# Designing a minibinder against AseR

The target is the bacterial HTH-type transcriptional repressor AseR: MKELSSIFKALSDETRLRIVKLLENGELCVCHIVAAVDMSQSRISFHLKILKDAGLVKDRREGRWMRYRLNESDLFKRLLFLSIAERVKNEEMAGDRERLEAFIASRPQEFAGLAAACCSRVRRKTVPGFMFQVSTVRLK

The starting design is a 75-residue minibinder: GDDELTAAEKRSLARRIKREVEREGISLDELYRVAREFLRAARRGEGNAFAKAMAFVLLDVLIELRRERDRRDDQ

The site is a largely helical surface of AseR, where F8, L75, F76, L79 and L80 form a hydrophobic patch bordered by the charged R78, E86, R87 and K89. The binder covers it with three helices and an N-terminal loop. All structures and binding effects here, however believable, are computed and have not been measured. Each mutant is made from, and compared with, the best design so far.

## Around the target's L79, R78 and F8

L31H is predicted to bind more weakly. The binder's L31, in helix 2, only grazes the target's L75 and L79, yet with histidine there the complex cannot be modelled with confidence. A polar ring may suit these oily surroundings poorly, or may disturb the binder's own packing.

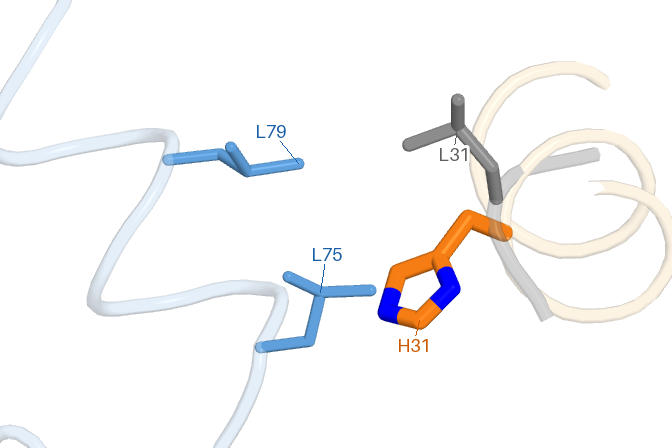
L31H laid onto the earlier pose near the target's L75 and L79, with the old side chain gray, the new one orange and target residues blue. Each close-up shows one of several predicted models, with close polar atoms joined by dashes; some don't hold up in repeat predictions, and the text doesn't count them.

The pair L5K and R23F is computed to be unfavorable, and its placement is uncertain. In the binder, loop residue L5 lies against the target's R87, and R23 in helix 1 sits near the like-charged target R78. Phenylalanine removes one possible repulsion while lysine may create another, but their effects cannot be separated.

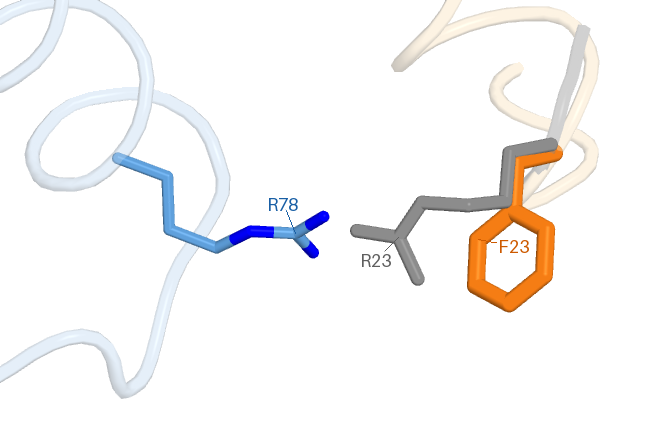
R23F laid onto the earlier pose, beside the target's R78.

For A51K, in helix 3, the predicted effect is negative. The binder's alanine just reaches the target's F8, while the lysine version has no reliable docking. A long, charged side chain is probably hard to accommodate beside that ring.

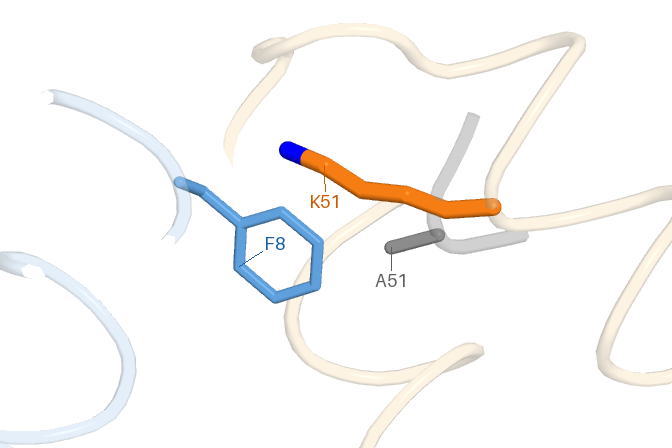
A51K next to the target's F8.

G47H leaves predicted binding about the same. This binder loop glycine also brushes the target's F8, but the mutant's position on the target is doubtful, so the contacts cannot explain the tolerance. The starting design remains the best so far.

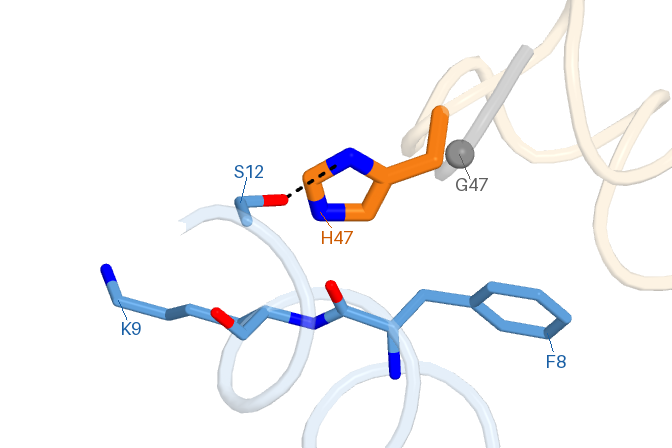
G47H with the target's F8, K9 and S12.

## Along binder helix 1

With E20D and R23E together, the design is expected to be a weaker binder. Its E20 originally forms a salt bridge with the target's R78, and reversing the charge at 23 could in principle add another. Aspartate's shorter reach might lose the first, though without a dependable model neither mutation can be blamed.

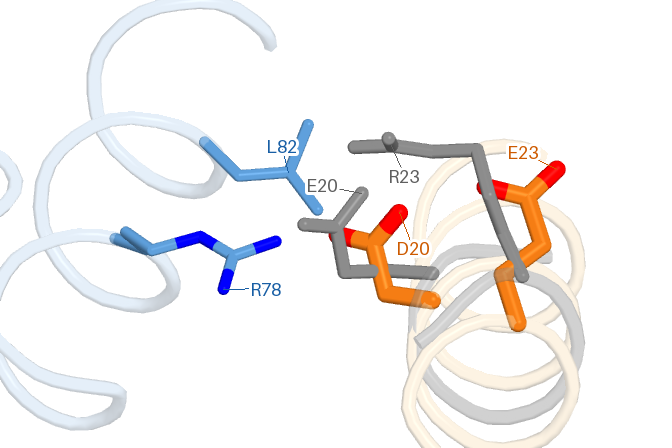
E20D and R23E near the target's R78 and L82.

R16W is computed to be unfavorable. The binder's arginine pairs with the target's E86, a salt bridge that a bulky, neutral tryptophan cannot make. That loss is a plausible cause, although the new arrangement is unresolved.

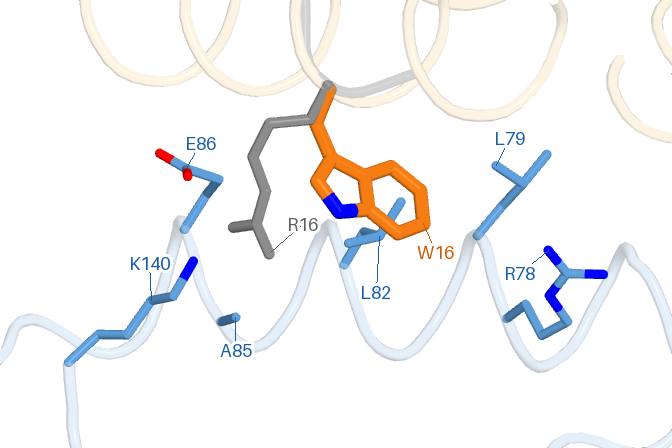
R16W laid onto the earlier pose, among target residues including L82 and E86.

The predicted effect of L13G is negative. The binder's leucine rests on the target's L82, S83 and E86, whereas the glycine mutant finds no convincing position. Glycine removes the packing side chain and also tends to destabilize helices.

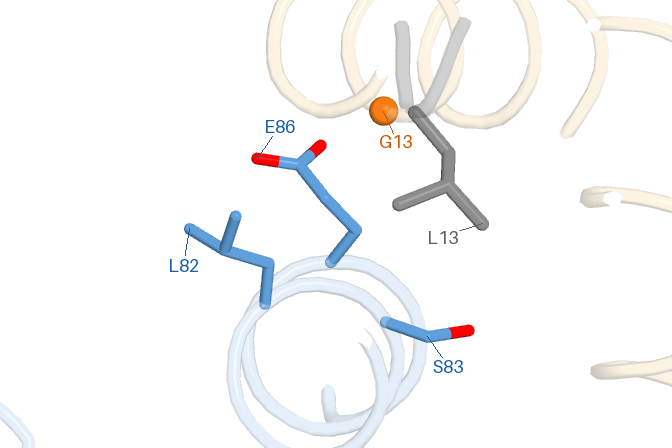
L13G opposite the target's L82, S83 and E86.

Combining I17E with E24A gives a design predicted to bind more weakly, with no trustworthy structure for the complex. The first mutation puts a charge where the binder's I17 meets the target's hydrophobic L79. The second removes the binder's packing and salt bridge with the target's R78. Either could be costly.

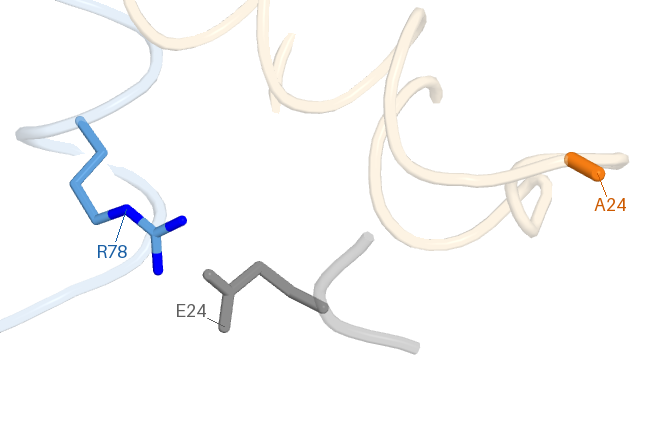
E24A laid onto the earlier pose, beside the target's R78.

## The N-terminal loop and the hydrophobic patch

D3K makes little difference to predicted binding and is not carried forward. The binder's loop residue 3 loses its salt bridge to the target's R87 but keeps a backbone hydrogen bond to it, while the neighboring D2 loses its own. That salt bridge therefore seems dispensable.

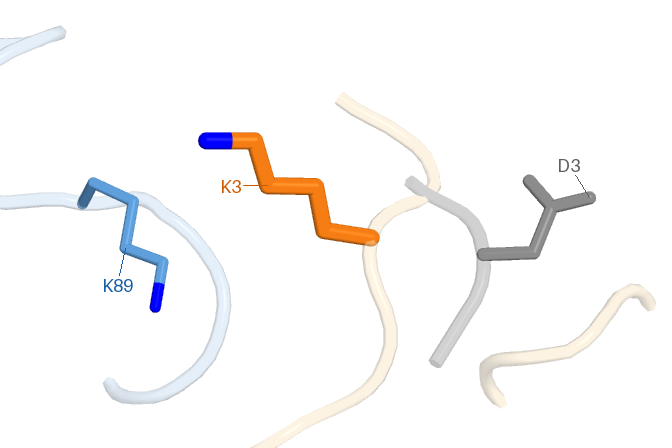
D3K near the target's K89, with the old binder laid onto the new pose.

L13N is expected to be a weaker binder. Asparagine offers a short, polar side chain in place of the leucine that covers the target's L82, S83 and E86, and the docking becomes uncertain. Taken with L13G, this suggests that binder position 13 needs hydrophobic bulk.

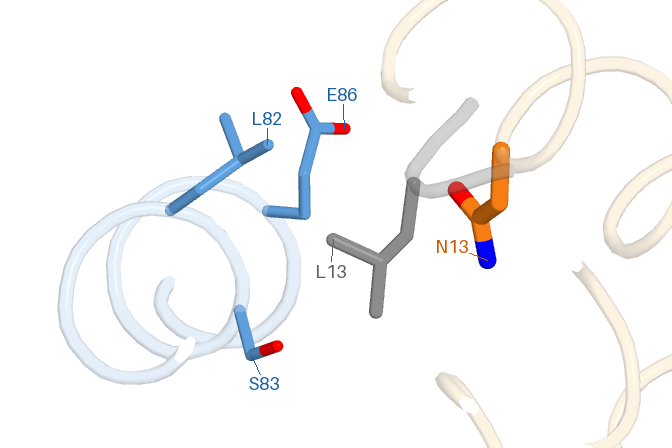
L13N facing the target's L82, S83 and E86.

F38Q, in helix 2, is computed to be unfavorable. The binder's phenylalanine nestles among the target's F8, F76 and L80. The glutamine mutant cannot be placed reliably, but burying an amide where an aromatic ring sat would probably sacrifice packing and leave polar atoms without partners.

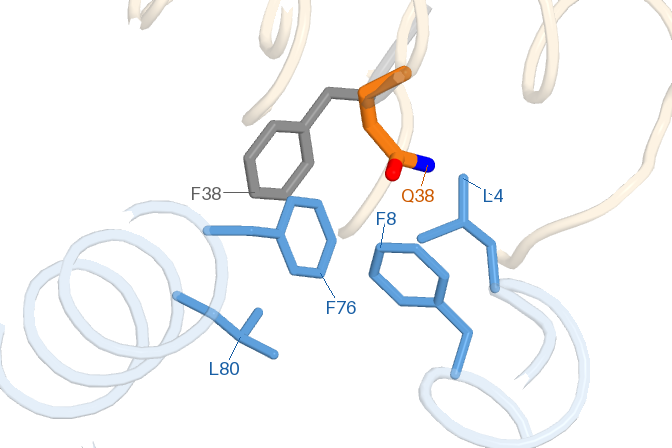
F38Q laid onto the earlier pose, with the target's L4, F8, F76 and L80.

D2L is predicted to bind far more tightly and becomes the best design so far. The binder's aspartate makes a backbone hydrogen bond to the target's R87, whereas leucine settles against the target's L17 as the pose shifts. The binder's E9 now lies against R87, and its D3 loses a backbone hydrogen bond there. The loop appears to benefit from a hydrophobic anchor, though the shift may also contribute.

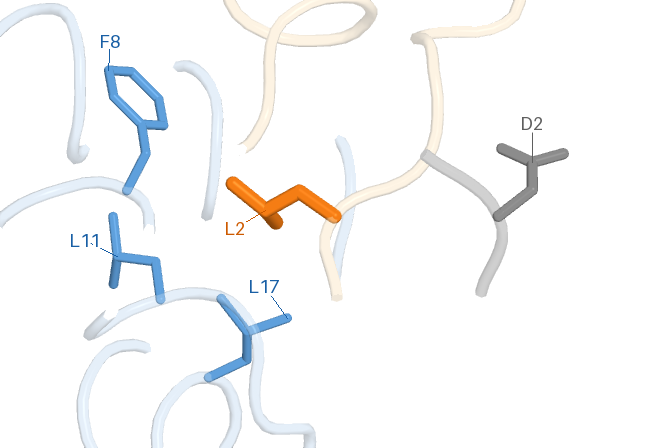
D2L with the target's F8, L11 and L17, the old binder laid onto the new pose.

## The stretch from the target's L79 to K89

Adding D3S and R16Y to the D2L design has a strongly negative predicted effect, and no clear binding arrangement emerges. The binder gives up D3's salt bridge to the target's R87 and R16's to the target's E86, and R16 also leaned on the target's L82. The earlier single mutants cast more suspicion on position 16, but this pair does not isolate it.

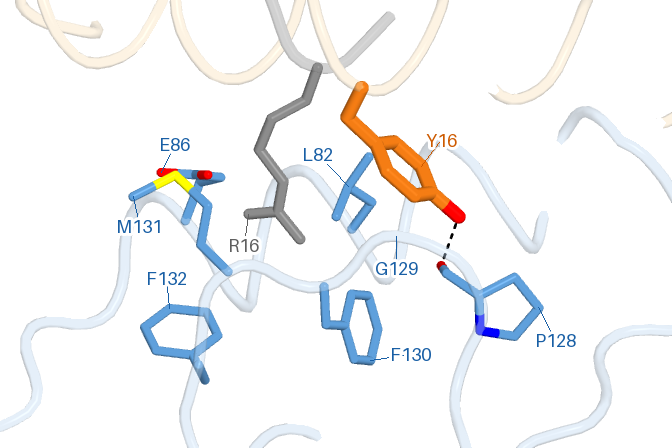
R16Y among target residues including L82, E86 and F130.

I17F is expected to be a much weaker binder. Isoleucine in binder helix 1 fits against the target's L79, and phenylalanine leaves the complex poorly defined. Both are hydrophobic, so the ring's size or shape is the likelier problem.

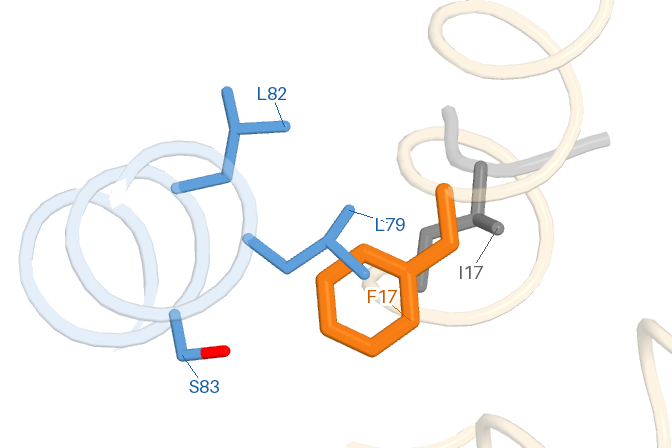
I17F with the target's L79, L82 and S83.

Together, L2M and R16N are computed to be unfavorable. The binder's methionine contacts the target's F8 and L11 instead of L17. Its asparagine still touches the target's L82, but a hydrogen bond replaces the salt bridge to E86. Elsewhere, the binder's V34 gains the target's L79 and its E9 stops packing against R87. Losing the charge pair would fit the other results at position 16, though methionine may share responsibility.

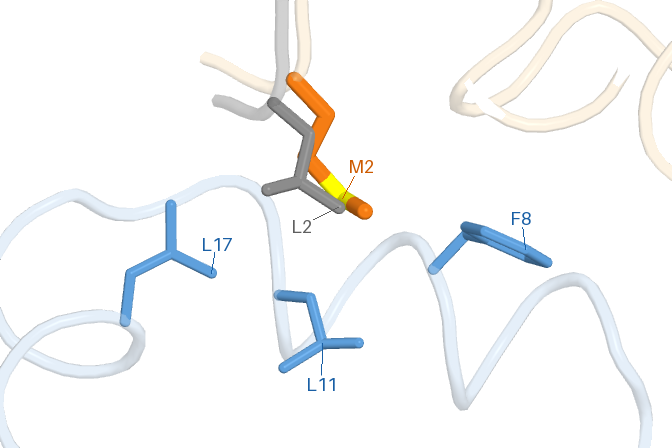
L2M near the target's F8, L11 and L17.

The mutant carrying E4A and E9R is predicted to bind more weakly. Binder loop position 4 hardly touches the target's R87 before or after. E9, in helix 1, lies against the target's R87 and K89 and forms a salt bridge with R87; arginine instead hydrogen-bonds to the backbone of the target's E86. The binder's R40 also picks up the target's M1. Reversing a charge beside two basic residues is the likelier cost.

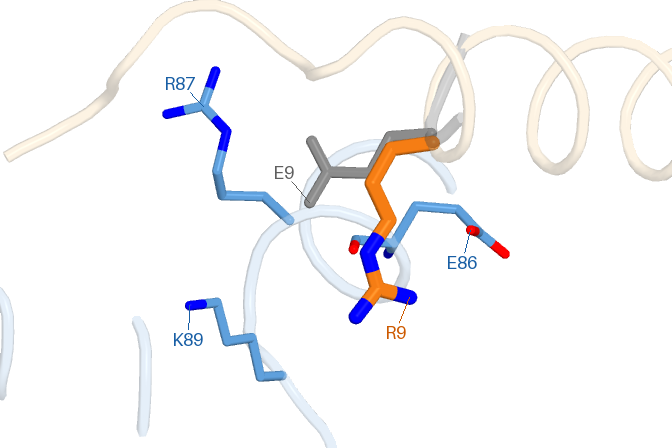
E9R with the target's E86, R87 and K89.

## The N-terminal loop and helices 1 and 2

For G1S with E4A, the predicted effect is positive, and both join D2L in the best design so far. The binder's first residue loses a backbone-to-backbone hydrogen bond with the target's S12, leaving only a glancing contact, while position 4 stays marginal to the target's R87. The binder's R44 newly touches the target's M1. These contacts do not clearly explain the gain, and neither mutation can take sole credit.

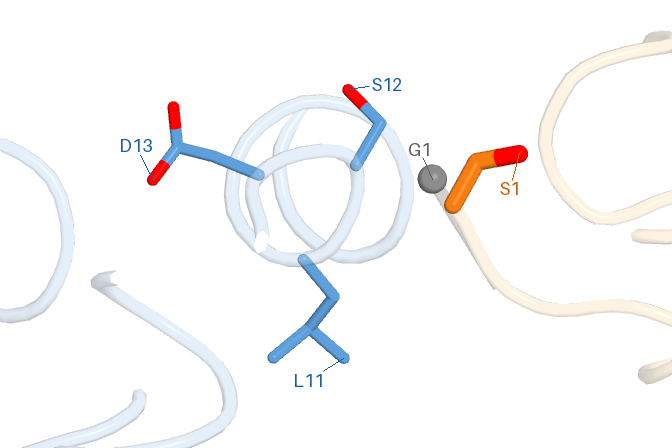
G1S beside the target's L11, S12 and D13.

I17F, made on this updated design, is computed to be strongly unfavorable. Replacing the isoleucine that meets the target's L79 again leaves no credible docking. The same result in two backgrounds supports the idea of limited room here.

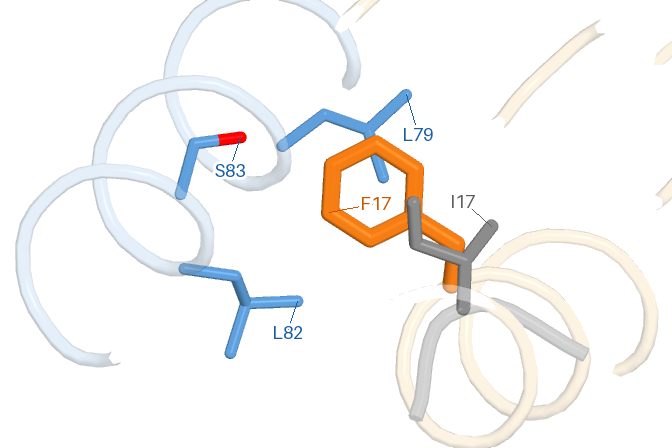
I17F in the updated design, facing the target's L79, L82 and S83.

R44M, in helix 2, is predicted to bind more tightly and is kept. The binder's arginine touches only the target's M1, while methionine spreads across M1, L4 and S5. A flexible, uncharged side chain seems to suit this partly hydrophobic corner. Elsewhere, the binder's D3 and A4 gain backbone hydrogen bonds to the target's R87, its S12 packs against the target's E86, and its L5 leaves R87.

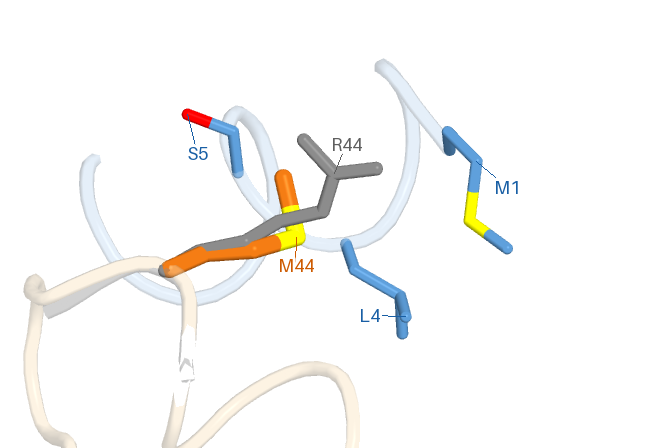
R44M with the target's M1, L4 and S5.

## What AseR wants from a binder

The best design overall carries G1S, D2L, E4A and R44M: SLDALTAAEKRSLARRIKREVEREGISLDELYRVAREFLRAARMGEGNAFAKAMAFVLLDVLIELRRERDRRDDQ

Its interface is modelled with confidence, and it is expected to be a far stronger binder than the starting design.

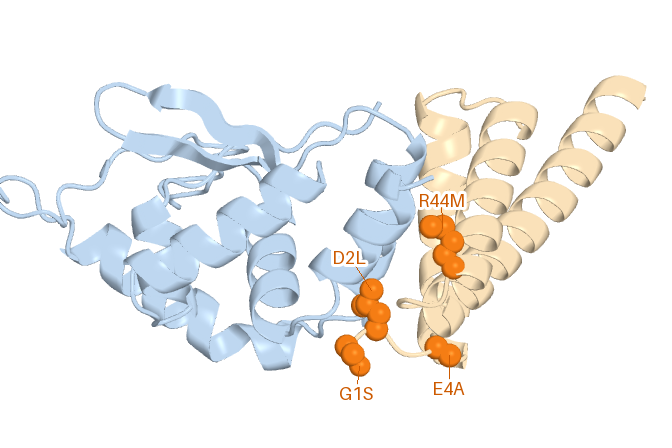
The final complex, with the target pale blue, the binder pale orange and side chains that differ from the start as orange spheres.

The predictions favor a hydrophobic center with added nonpolar contacts at its edges. The binder's aromatic F38 sits among the target's F8, F76 and L80, its L13 covers L82, S83 and E86, and its I17 meets L79. At the edges, leucine at binder position 2 ends up against the target's F8, L11 and L17, and methionine at 44 covers M1, L4 and S5.

They also favor complementary charges: arginine at binder position 16 for the target's E86 and, less certainly, glutamate at 9 for R87 and K89. Pairing with the target's R78 is less well supported, since it was changed only in double mutants and is absent from the final interface.

The substitutions to avoid, as modelled, are glycine or asparagine at binder position 13, an aromatic ring at 16 or 17, histidine at 31, glutamine at 38 and lysine at 51.